The target is a bacterial nucleotidyltransferase family protein.

Target sequence: MNINKPKYMDIFHLTSDIFNKSKAEVVLIGGFAVNHYKVARQTADMDFLITKEDYERIDDLLQKEGYTPYYTHEIFIRLKNIEPSFFDLDFMFIEKKTFEKIQKAGRKIEISGKKFSIPSLDHLIALKLHSIKYNPKNREFRDLPDIINLIRLNKVDYKSRSFRELCLKFGNEDLYSKILQQA

Starting binder sequence: KKSLEEMLDELDPEQFELFLSAFDESFPDGDEDDMETFLDIFLDMLKQADSDEEAAEMAQRIATLYIATKQL

Predicted starting complex, target first:
């Protein structure tokens, strides 16, 4: 079996090149977004929000660069690279209206000299609150400390009315109470 | 398009119990649309995952993120 050497230095160069060539717009979420907001954590995946239309423009290019679908669904795809040094790619397909809202509220960051869009801090916290709300057994252990650290290290006014409303909308009263205790 | 009942019938007894447990955990106040979304994902993950438990975990992760993005 012949294994082609990767033509990209790292996953950030690979993904940035493909997105730019295809005019595909993405929002990077998960561990890399958390790291930008000053919370250090190791991450083994790149996780993206994308529209289905934009994903269709990059699918073949990703596969030509060694990415193979590992899990597929109408709203989600995970790809794994033949080169073990490249992280798995997760794409969540979301509605264009929602994508534009997240993108407009977000910001651009630089990783390995390449630009990526990330969500706003509020949207990142909302995603983590939802993760805990709907999967507390598997997600609270990791995501609640992330929320607490995001609050502390970015000096979020967690006692404000707007933050409480965020917690109640995307989480619940119990989760907001835990944040008040630990933040 | 299969009905919710037809999709539930595709599960064997152990998978059905796992589905209900995972769904109730993730969507305690879930409606029929939530159940249909979760079941559709779970059935696809069952075909692809290394174990039924992995399929349930993937389905929970995918469904909860999907619902979160619809509420933003």
């Amino acid at each position: 079996m012949n294994i082609n050497k990767p033509k990209y230095m790292d996953i950030f160069h690979l993904t940035s090149d493909i997105f730019n060539k295809s005019k595909a717009e993405v929002v990077l979420i998960g561990g890399f977004a958390v790291n930008h907001y000053k919370v250090a954590r190791q991450t083994a995946d790149m996780d993206f929000l994308i529209t289905k239309e934009d994903y269709e423009r990059i699918d073949d290019l990703l596969q030509k660069e060694g990415y193979t679908p590992y899990y597929t669904h109408e709203i989600f795809i995970r790809l794994k690279n033949i080169e073990p040094s490249f992280f798995d790619l997760d794409f969540m397909f979301i509605e264009k209206k929602t994508f534009e809202k997240i993108q407009k509220a977000g910001r651009k960051i630089e990783i390995s000299g390449k630009k990526f869009s990330i969500p706003s801090l509020d949207h990142l916290i909302a995603l983590k609150l939802h993760s805990i709300k709907y999967n507390p057994k598997n997600r609270e252990f990791r995501d609640l400390p992330d929320i607490i650290n995001l609050i502390r290290l970015n000096k979020v006014d967690y006692k404000s009315r707007s933050f409480r409303e965020l917690c109640l909308k995307f989480g619940n009263e119990d989760l907001y109470s835990k944040i008040l205790q630990q933040a | 398009k299969k009905s919710l009942e037809e999709m539930l019938d595709e599960l064997d007894p152990e998978q059905f119990e796992l589905f209900l447990s995972a769904f109730d955990e993730s969507f305690p106040d879930g409606d029929e649309d939530d159940m249909e979304t979760f079941l559709d994902i779970f059935l696809d993950m069952l075909k692809q995952a290394d174990s039924d438990e992995e399929a349930a975990e993937m389905a929970q992760r995918i469904a909860t993120l999907y619902i979160a993005t619809k509420q933003l």

All structures and binding effects described here are computed predictions, not experimental measurements.

The first trial applies S26N+A49M+L65K to the starting binder, the initial template. Binder Ser26 hydrogen-bonds to the backbone of target Tyr134, Ala49 touches target Tyr71, and Leu65 rests against target Met92. Carrying these edits, the binder forms a predicted interaction stronger than the template's, and it becomes the template. Asn26 now meets target Asn135, Met49 stays on Tyr71, and Lys65 reaches target Ile29 as well as Met92. The longer side chains may fit the surface more closely, though no edit can be credited alone.

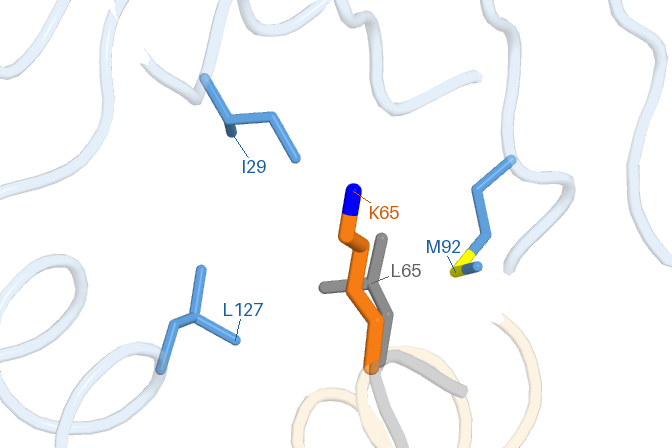
L65K beside target Ile29, Met92 and Leu127, with the old side chain gray, the new one orange and target residues blue. Throughout, dashed lines are the polar contacts of just the one model drawn; some don't hold up in repeat predictions, and the text doesn't count them.

Trial 2 makes N26L+I41Y+T69L, where binder Asn26 touches target Asn135, Ile41 lies against target His73 and Ile75, and Thr69 meets target Ile94. Introduced into the template, the edits produce a large loss in predicted binding. The binder cannot be placed reliably on the target, so no contacts are available to explain the loss.

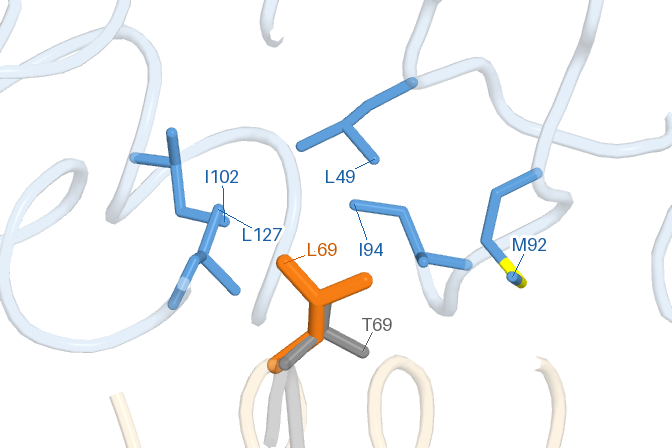
T69L with target Leu49, Met92, Ile94, Ile102 and Leu127.

In trial 3, M45Y+K65Q+A68G alters binder Met45, on target Tyr71; Lys65, on target Ile29 and Met92; and Ala68, on target His130. With these edits, the binder is impaired in predicted binding relative to the template. Tyr45 keeps the Tyr71 contact, Gln65 loses Ile29, and the Gly68 backbone hydrogen-bonds to His130. Removing the lysine's charge may be costly, as may placing a flexible glycine in a helix.

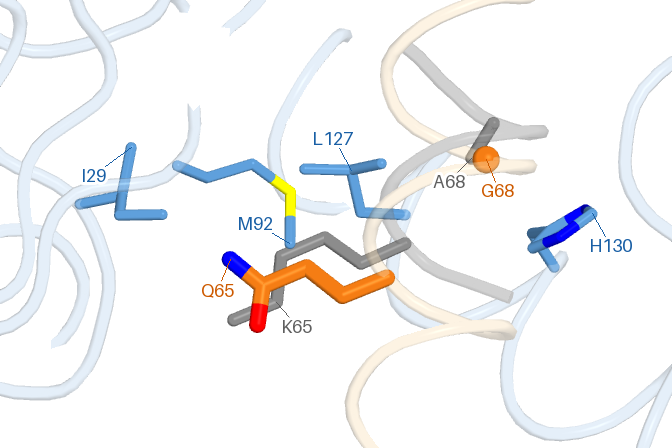
K65Q+A68G with target Ile29, Met92, Leu127 and His130.

Trial 4 is T69N alone, at the binder threonine that contacts target Ile94. The predicted effect is strongly unfavorable for binding, and no dependable bound arrangement emerges. Asparagine is more polar than threonine and lacks its methyl group, so it probably suits this hydrophobic part of the target poorly.

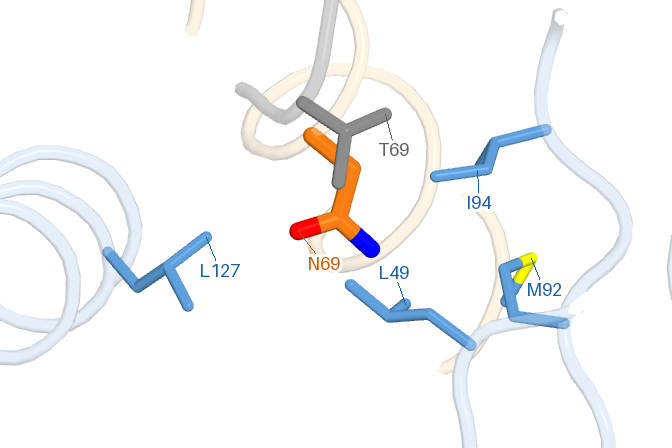
T69N with target Leu49, Met92, Ile94 and Leu127.

Trial 5 evaluates D29N+Q71A. Binder Asp29, in a loop, has no persistent target contact, while Gln71 touches target Phe170 and hydrogen-bonds through its backbone to target Lys169. This binder is predicted to bind more strongly than the template and replaces it. Asn29 grazes target Lys133 and Ala71 settles against target His130, while binder Asn26 and Thr64 gain hydrogen bonds to target Asn138 and Asn135, respectively. Alanine's preference for helices or the removal of a loop charge could be responsible.

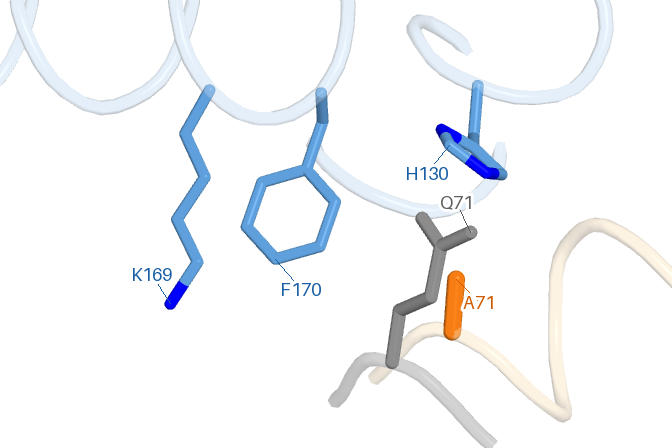
Q71A with target His130, Lys169 and Phe170.

Trial 6, Y66N+A71T, changes binder Tyr66, which covers target Ile75 and Met92, and Ala71, next to target His130. Carrying this pair, the binder forms a modelled interaction far weaker than the template's. Asn66 retains only Ile75, whereas Thr71 adds a hydrogen bond to His130 and a contact with target Phe170. Stripping an aromatic ring from a hydrophobic surface is a plausible cause, although the edits are not separated.

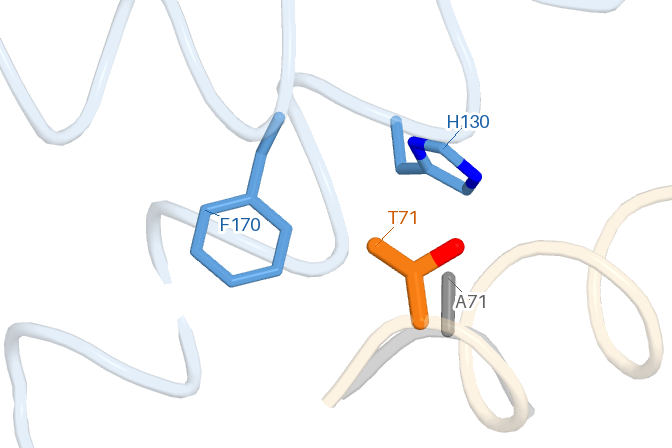
A71T with target His130 and Phe170.

Trial 7 makes D40S+Q48N+K70L. Binder Asp40 hydrogen-bonds to target His73, Gln48 lies on target Tyr71 and bonds to the backbone of target Thr72, and Lys70 brushes target Thr98. Introduced into the template, the edits produce a loss in predicted binding. Ser40 preserves the His73 bond and Leu70 has no lasting partner, while Asn48 stays on Tyr71 without the Thr72 bond. The shorter amide may be unable to reach that backbone.

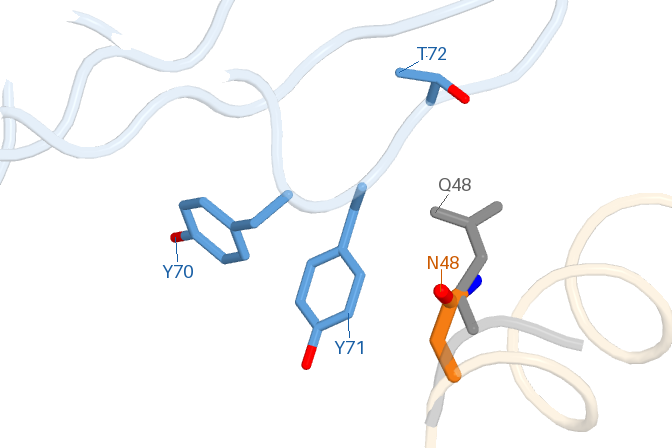
Q48N with target Tyr70, Tyr71 and Thr72.

In trial 8, N26Q+M49A+K65L replaces binder Asn26, hydrogen-bonded to target Asn138; Met49, on target Tyr71; and Lys65, which in this template touches target Met92 and forms a salt bridge with target Asp47. So edited, the binder is greatly impaired in predicted binding relative to the template. Gln26 bonds to target Asn135, Ala49 remains on Tyr71, and Leu65 contacts target Ile29 and Met92 but cannot pair with Asp47. Positions 49 and 65 have reverted to their starting residues, which suggests that Met49, Lys65 or both contribute to the first trial's gain.

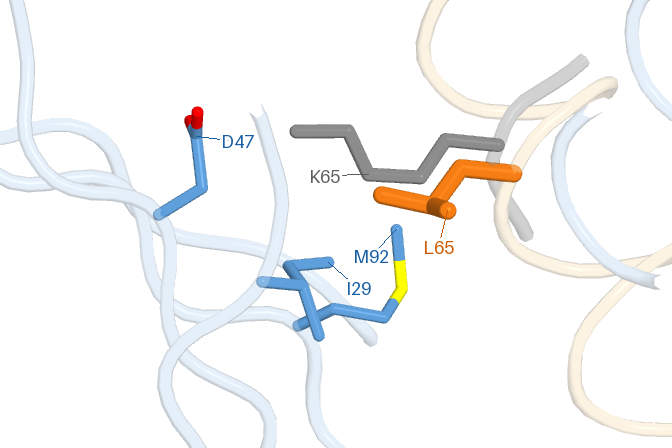
K65L with target Ile29, Asp47 and Met92.

Trial 9 is T69I, at a binder threonine now touching target Leu49 and Ile94. The computed effect is favorable for binding, and the edit is carried into the template. Ile69 keeps the same partners, while elsewhere binder Asp34 gains a hydrogen bond to target Tyr134 and binder Asn26 and Pro28 shift onto target Asn135. Exchanging a hydroxyl for hydrocarbon probably suits the nonpolar pocket around position 69, consistent with the opposite result for asparagine.

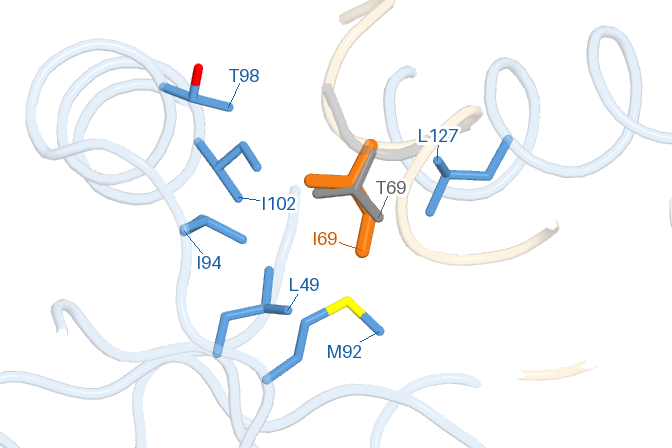
T69I with target Leu49, Met92, Ile94, Thr98, Ile102 and Leu127.

Trial 10 evaluates Q48M, at the binder glutamine that rests on target Tyr71 and hydrogen-bonds to the backbone of target Thr72. This binder is expected to bind far more weakly than the template. Met48 touches both residues, but the hydrogen bond is gone, and contacts around binder Asn26 also rearrange. Since methionine has similar reach, the position appears to need glutamine's amide as well as its length.

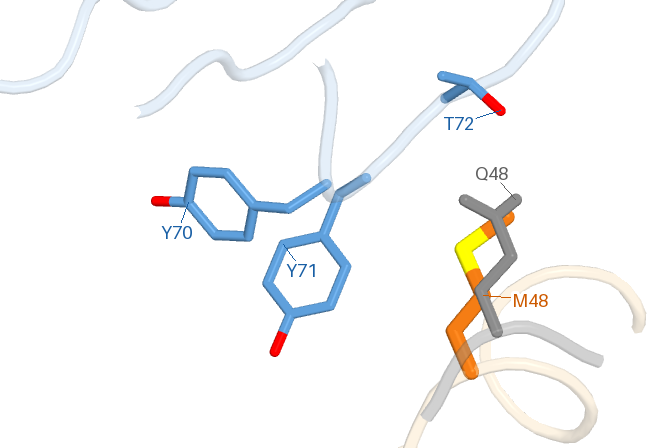
Q48M with target Tyr70, Tyr71 and Thr72.

Trial 11, D40S+I41V+A71E, changes binder Asp40, bonded to target His73; Ile41, against target His73 and Ile75; and Ala71, against target His130. Carrying these edits, the binder forms a predicted interaction that roughly matches that of the template, which is retained. Ser40 and the Val41 backbone hydrogen-bond to His73, Val41 still touches Ile75, and Glu71 bonds to His130. Each position keeps its partners, which may explain the tolerance.

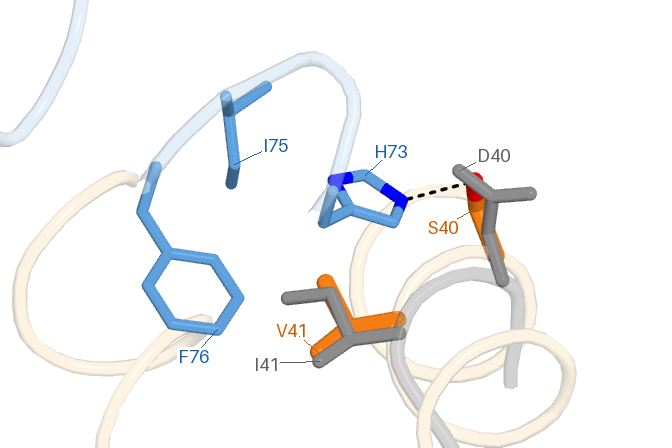
D40S+I41V with target His73, Ile75 and Phe76.

Trial 12 makes L20E in the binder's second helix, where Leu20 has no regular contact with the target. Introduced into the template, the edit produces essentially no net change in predicted binding and is not kept. Glu20 likewise stays clear of the target, so its charge probably has little bearing on the interface.

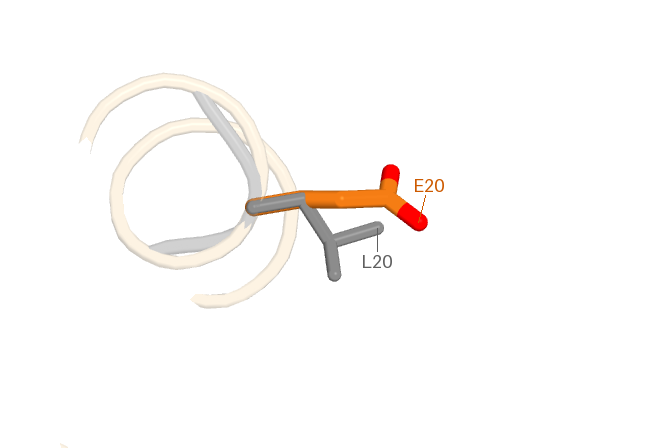
L20E, with the old binder laid onto the new pose and no target residue near enough to draw.

In trial 13, D40N+D44L+Y66V replaces binder Asp40 and Asp44, both contacting target His73, and Tyr66, on target Ile75 and Met92. With these edits, the binder is severely impaired in modelled binding relative to the template. Asn40, Leu44 and Val66 retain those partners, so the direct contacts do not explain the result. Valine may cover the surface less fully than tyrosine, and binder Asp34 also loses its bond to target Tyr134.

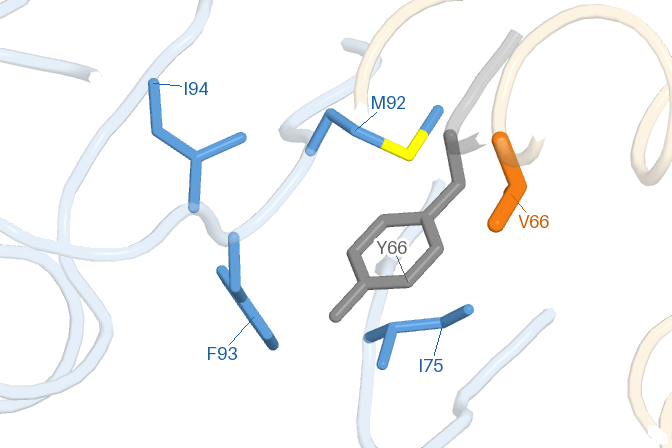
Y66V with target Ile75, Met92, Phe93 and Ile94.

Trial 14 is I69W, at the binder isoleucine seated against target Leu49 and Ile94. The predicted effect is about neutral for binding, and the template keeps Ile69. Trp69 leaves Ile94 and spreads across target Ile29, Leu49, Ile102, Pro119 and Leu127. The pocket apparently accommodates a much larger hydrophobic group, but the cost of fitting it may offset the wider contact.

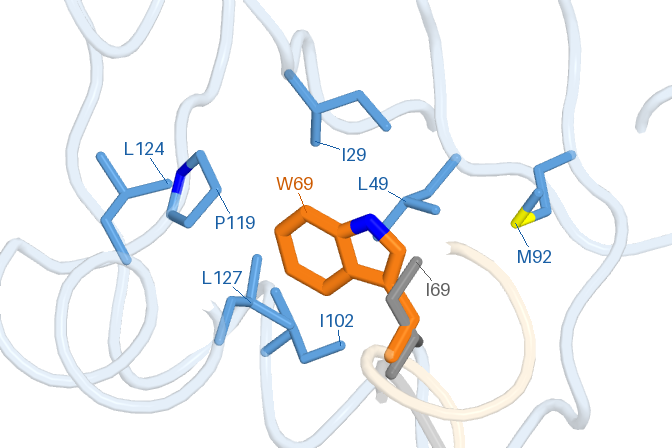
I69W with target Ile29, Leu49, Ile102, Pro119 and Leu127 among the residues drawn.

Trial 15 evaluates I41V alone, shortening the binder side chain that touches target His73 and Ile75. This binder is predicted to bind about as strongly as the template, which stays in place. Val41 holds His73 but no longer reaches Ile75, suggesting that isoleucine's extra carbon contributes little here.

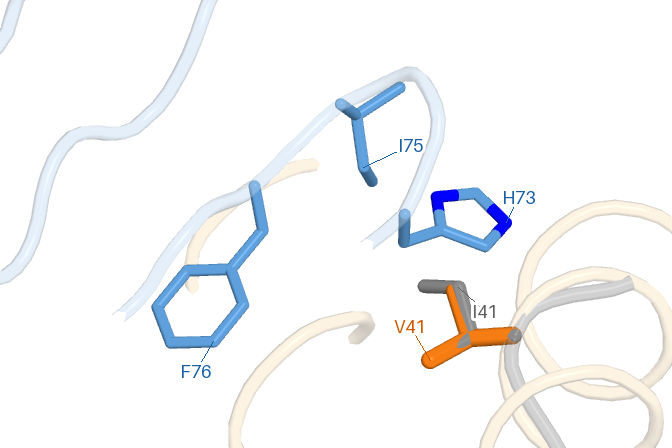
I41V with target His73, Ile75 and Phe76.

Trial 16 makes E25V+M49F+I69V. Binder Glu25 forms a salt bridge with target Lys137 and hydrogen bonds with target Asn135 and Asn138, Met49 touches target Tyr71, and Ile69 meets target Leu49 and Ile94. Carrying these edits, the binder forms a computed interaction much weaker than the template's. Val25 only skims Asn135 and Lys137, whereas Phe49 and Val69 keep their partners and Val69 adds target Leu127. Loss of the glutamate's polar network is a likely cause, though the altered shapes at binder positions 49 and 69 may contribute.

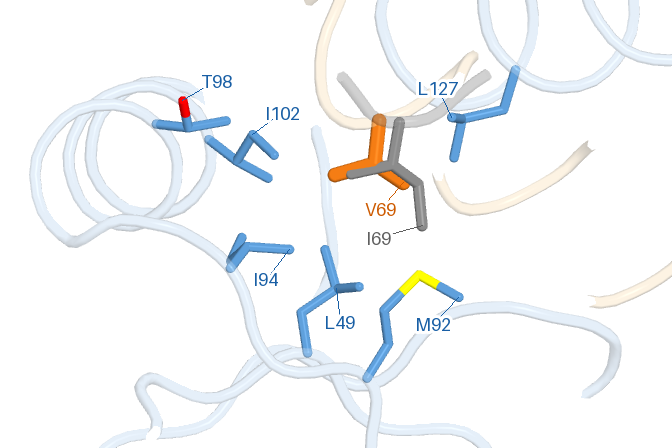
I69V with target Leu49, Met92, Ile94, Thr98, Ile102 and Leu127.

Trial 17, R61E+K70T, changes binder Arg61, close to the like charge of target Arg78, and Lys70, which has no stable partner on the target. Introduced into the template, the pair produces no appreciable change in predicted binding and is not adopted. Neither Glu61 nor Thr70 engages the target consistently. The apparent repulsion may be mild, and reversing the charge creates no salt bridge.

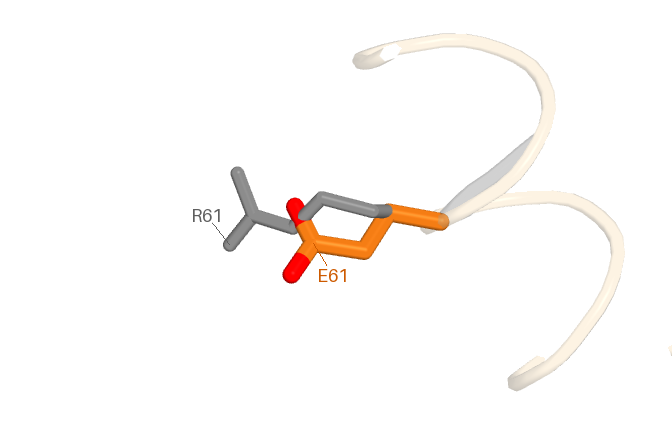
R61E, with no target residue close enough to be drawn.

In trial 18, D34A+I41S+Y66F replaces binder Asp34, hydrogen-bonded to target Tyr134; Ile41, on target His73 and Ile75; and Tyr66, on target Ile75 and Met92. With these edits, the binder is greatly impaired in predicted binding relative to the template. Ala34 loses hold of the target and Ser41 only grazes His73, while Phe66 preserves the ring's contacts. The losses at positions 34 and 41 offer the simplest explanation, but a role for the tyrosine hydroxyl cannot be excluded.

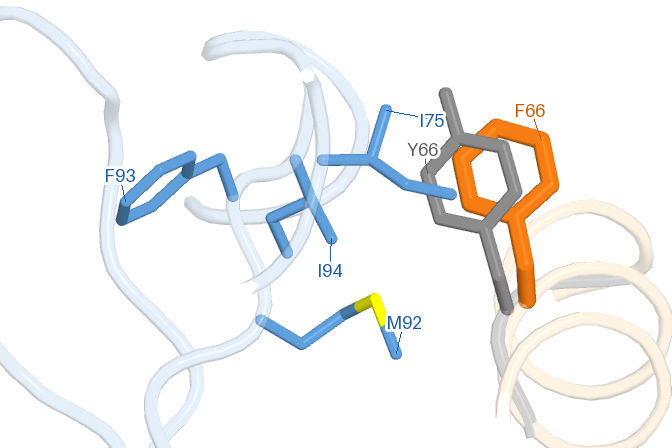
Y66F with target Ile75, Met92, Phe93 and Ile94.

The best design overall is the template established in trial 9. It carries S26N+D29N+A49M+L65K+T69I+Q71A, is predicted to bind far better than the starting binder, and has a confidently modelled interface.

Final binder sequence: KKSLEEMLDELDPEQFELFLSAFDENFPNGDEDDMETFLDIFLDMLKQMDSDEEAAEMAQRIATKYIAIKAL

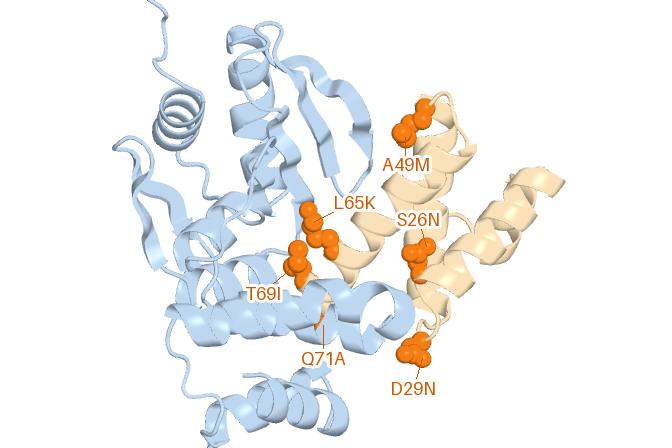
The whole final complex, with the target pale blue, the binder pale orange and side chains that differ from the start as orange spheres.

The clearest preferences of this target come from single edits. At binder position 69, the predictions favor a hydrophobic side chain facing target Leu49 and Ile94: isoleucine improves on threonine, tryptophan adds nothing further, and asparagine is strongly disfavored. At binder position 48 they favor glutamine, which both lies on target Tyr71 and hydrogen-bonds to the target Thr72 backbone.

Combined edits support further preferences with less certainty. In the binder's fourth helix, the predictions favor Lys65 near target Met92, Tyr66 over target Ile75 and Met92, and alanine at 68 and 71 beside target His130, although 71 also tolerates glutamate. They favor binder Met49 on target Tyr71, isoleucine or valine at 41 against target His73, and a polar set of Glu25, Asn26, Asn29 and Asp34 facing the target stretch from Lys133 to Asn138. Binder Ile62, on target Ile75 and Phe76, and Leu72, among target Ile102, His123, Leu127 and Phe170, supply further nonpolar contact but are untested.

Adding a negative charge at binder position 20 or 61 brings no predicted benefit. The predictions favor designs that avoid polar groups in the pocket around position 69, small replacements for the ring at 66, and nonpolar substitutes for the hydrogen-bonding side chains at 25, 34 and especially 48.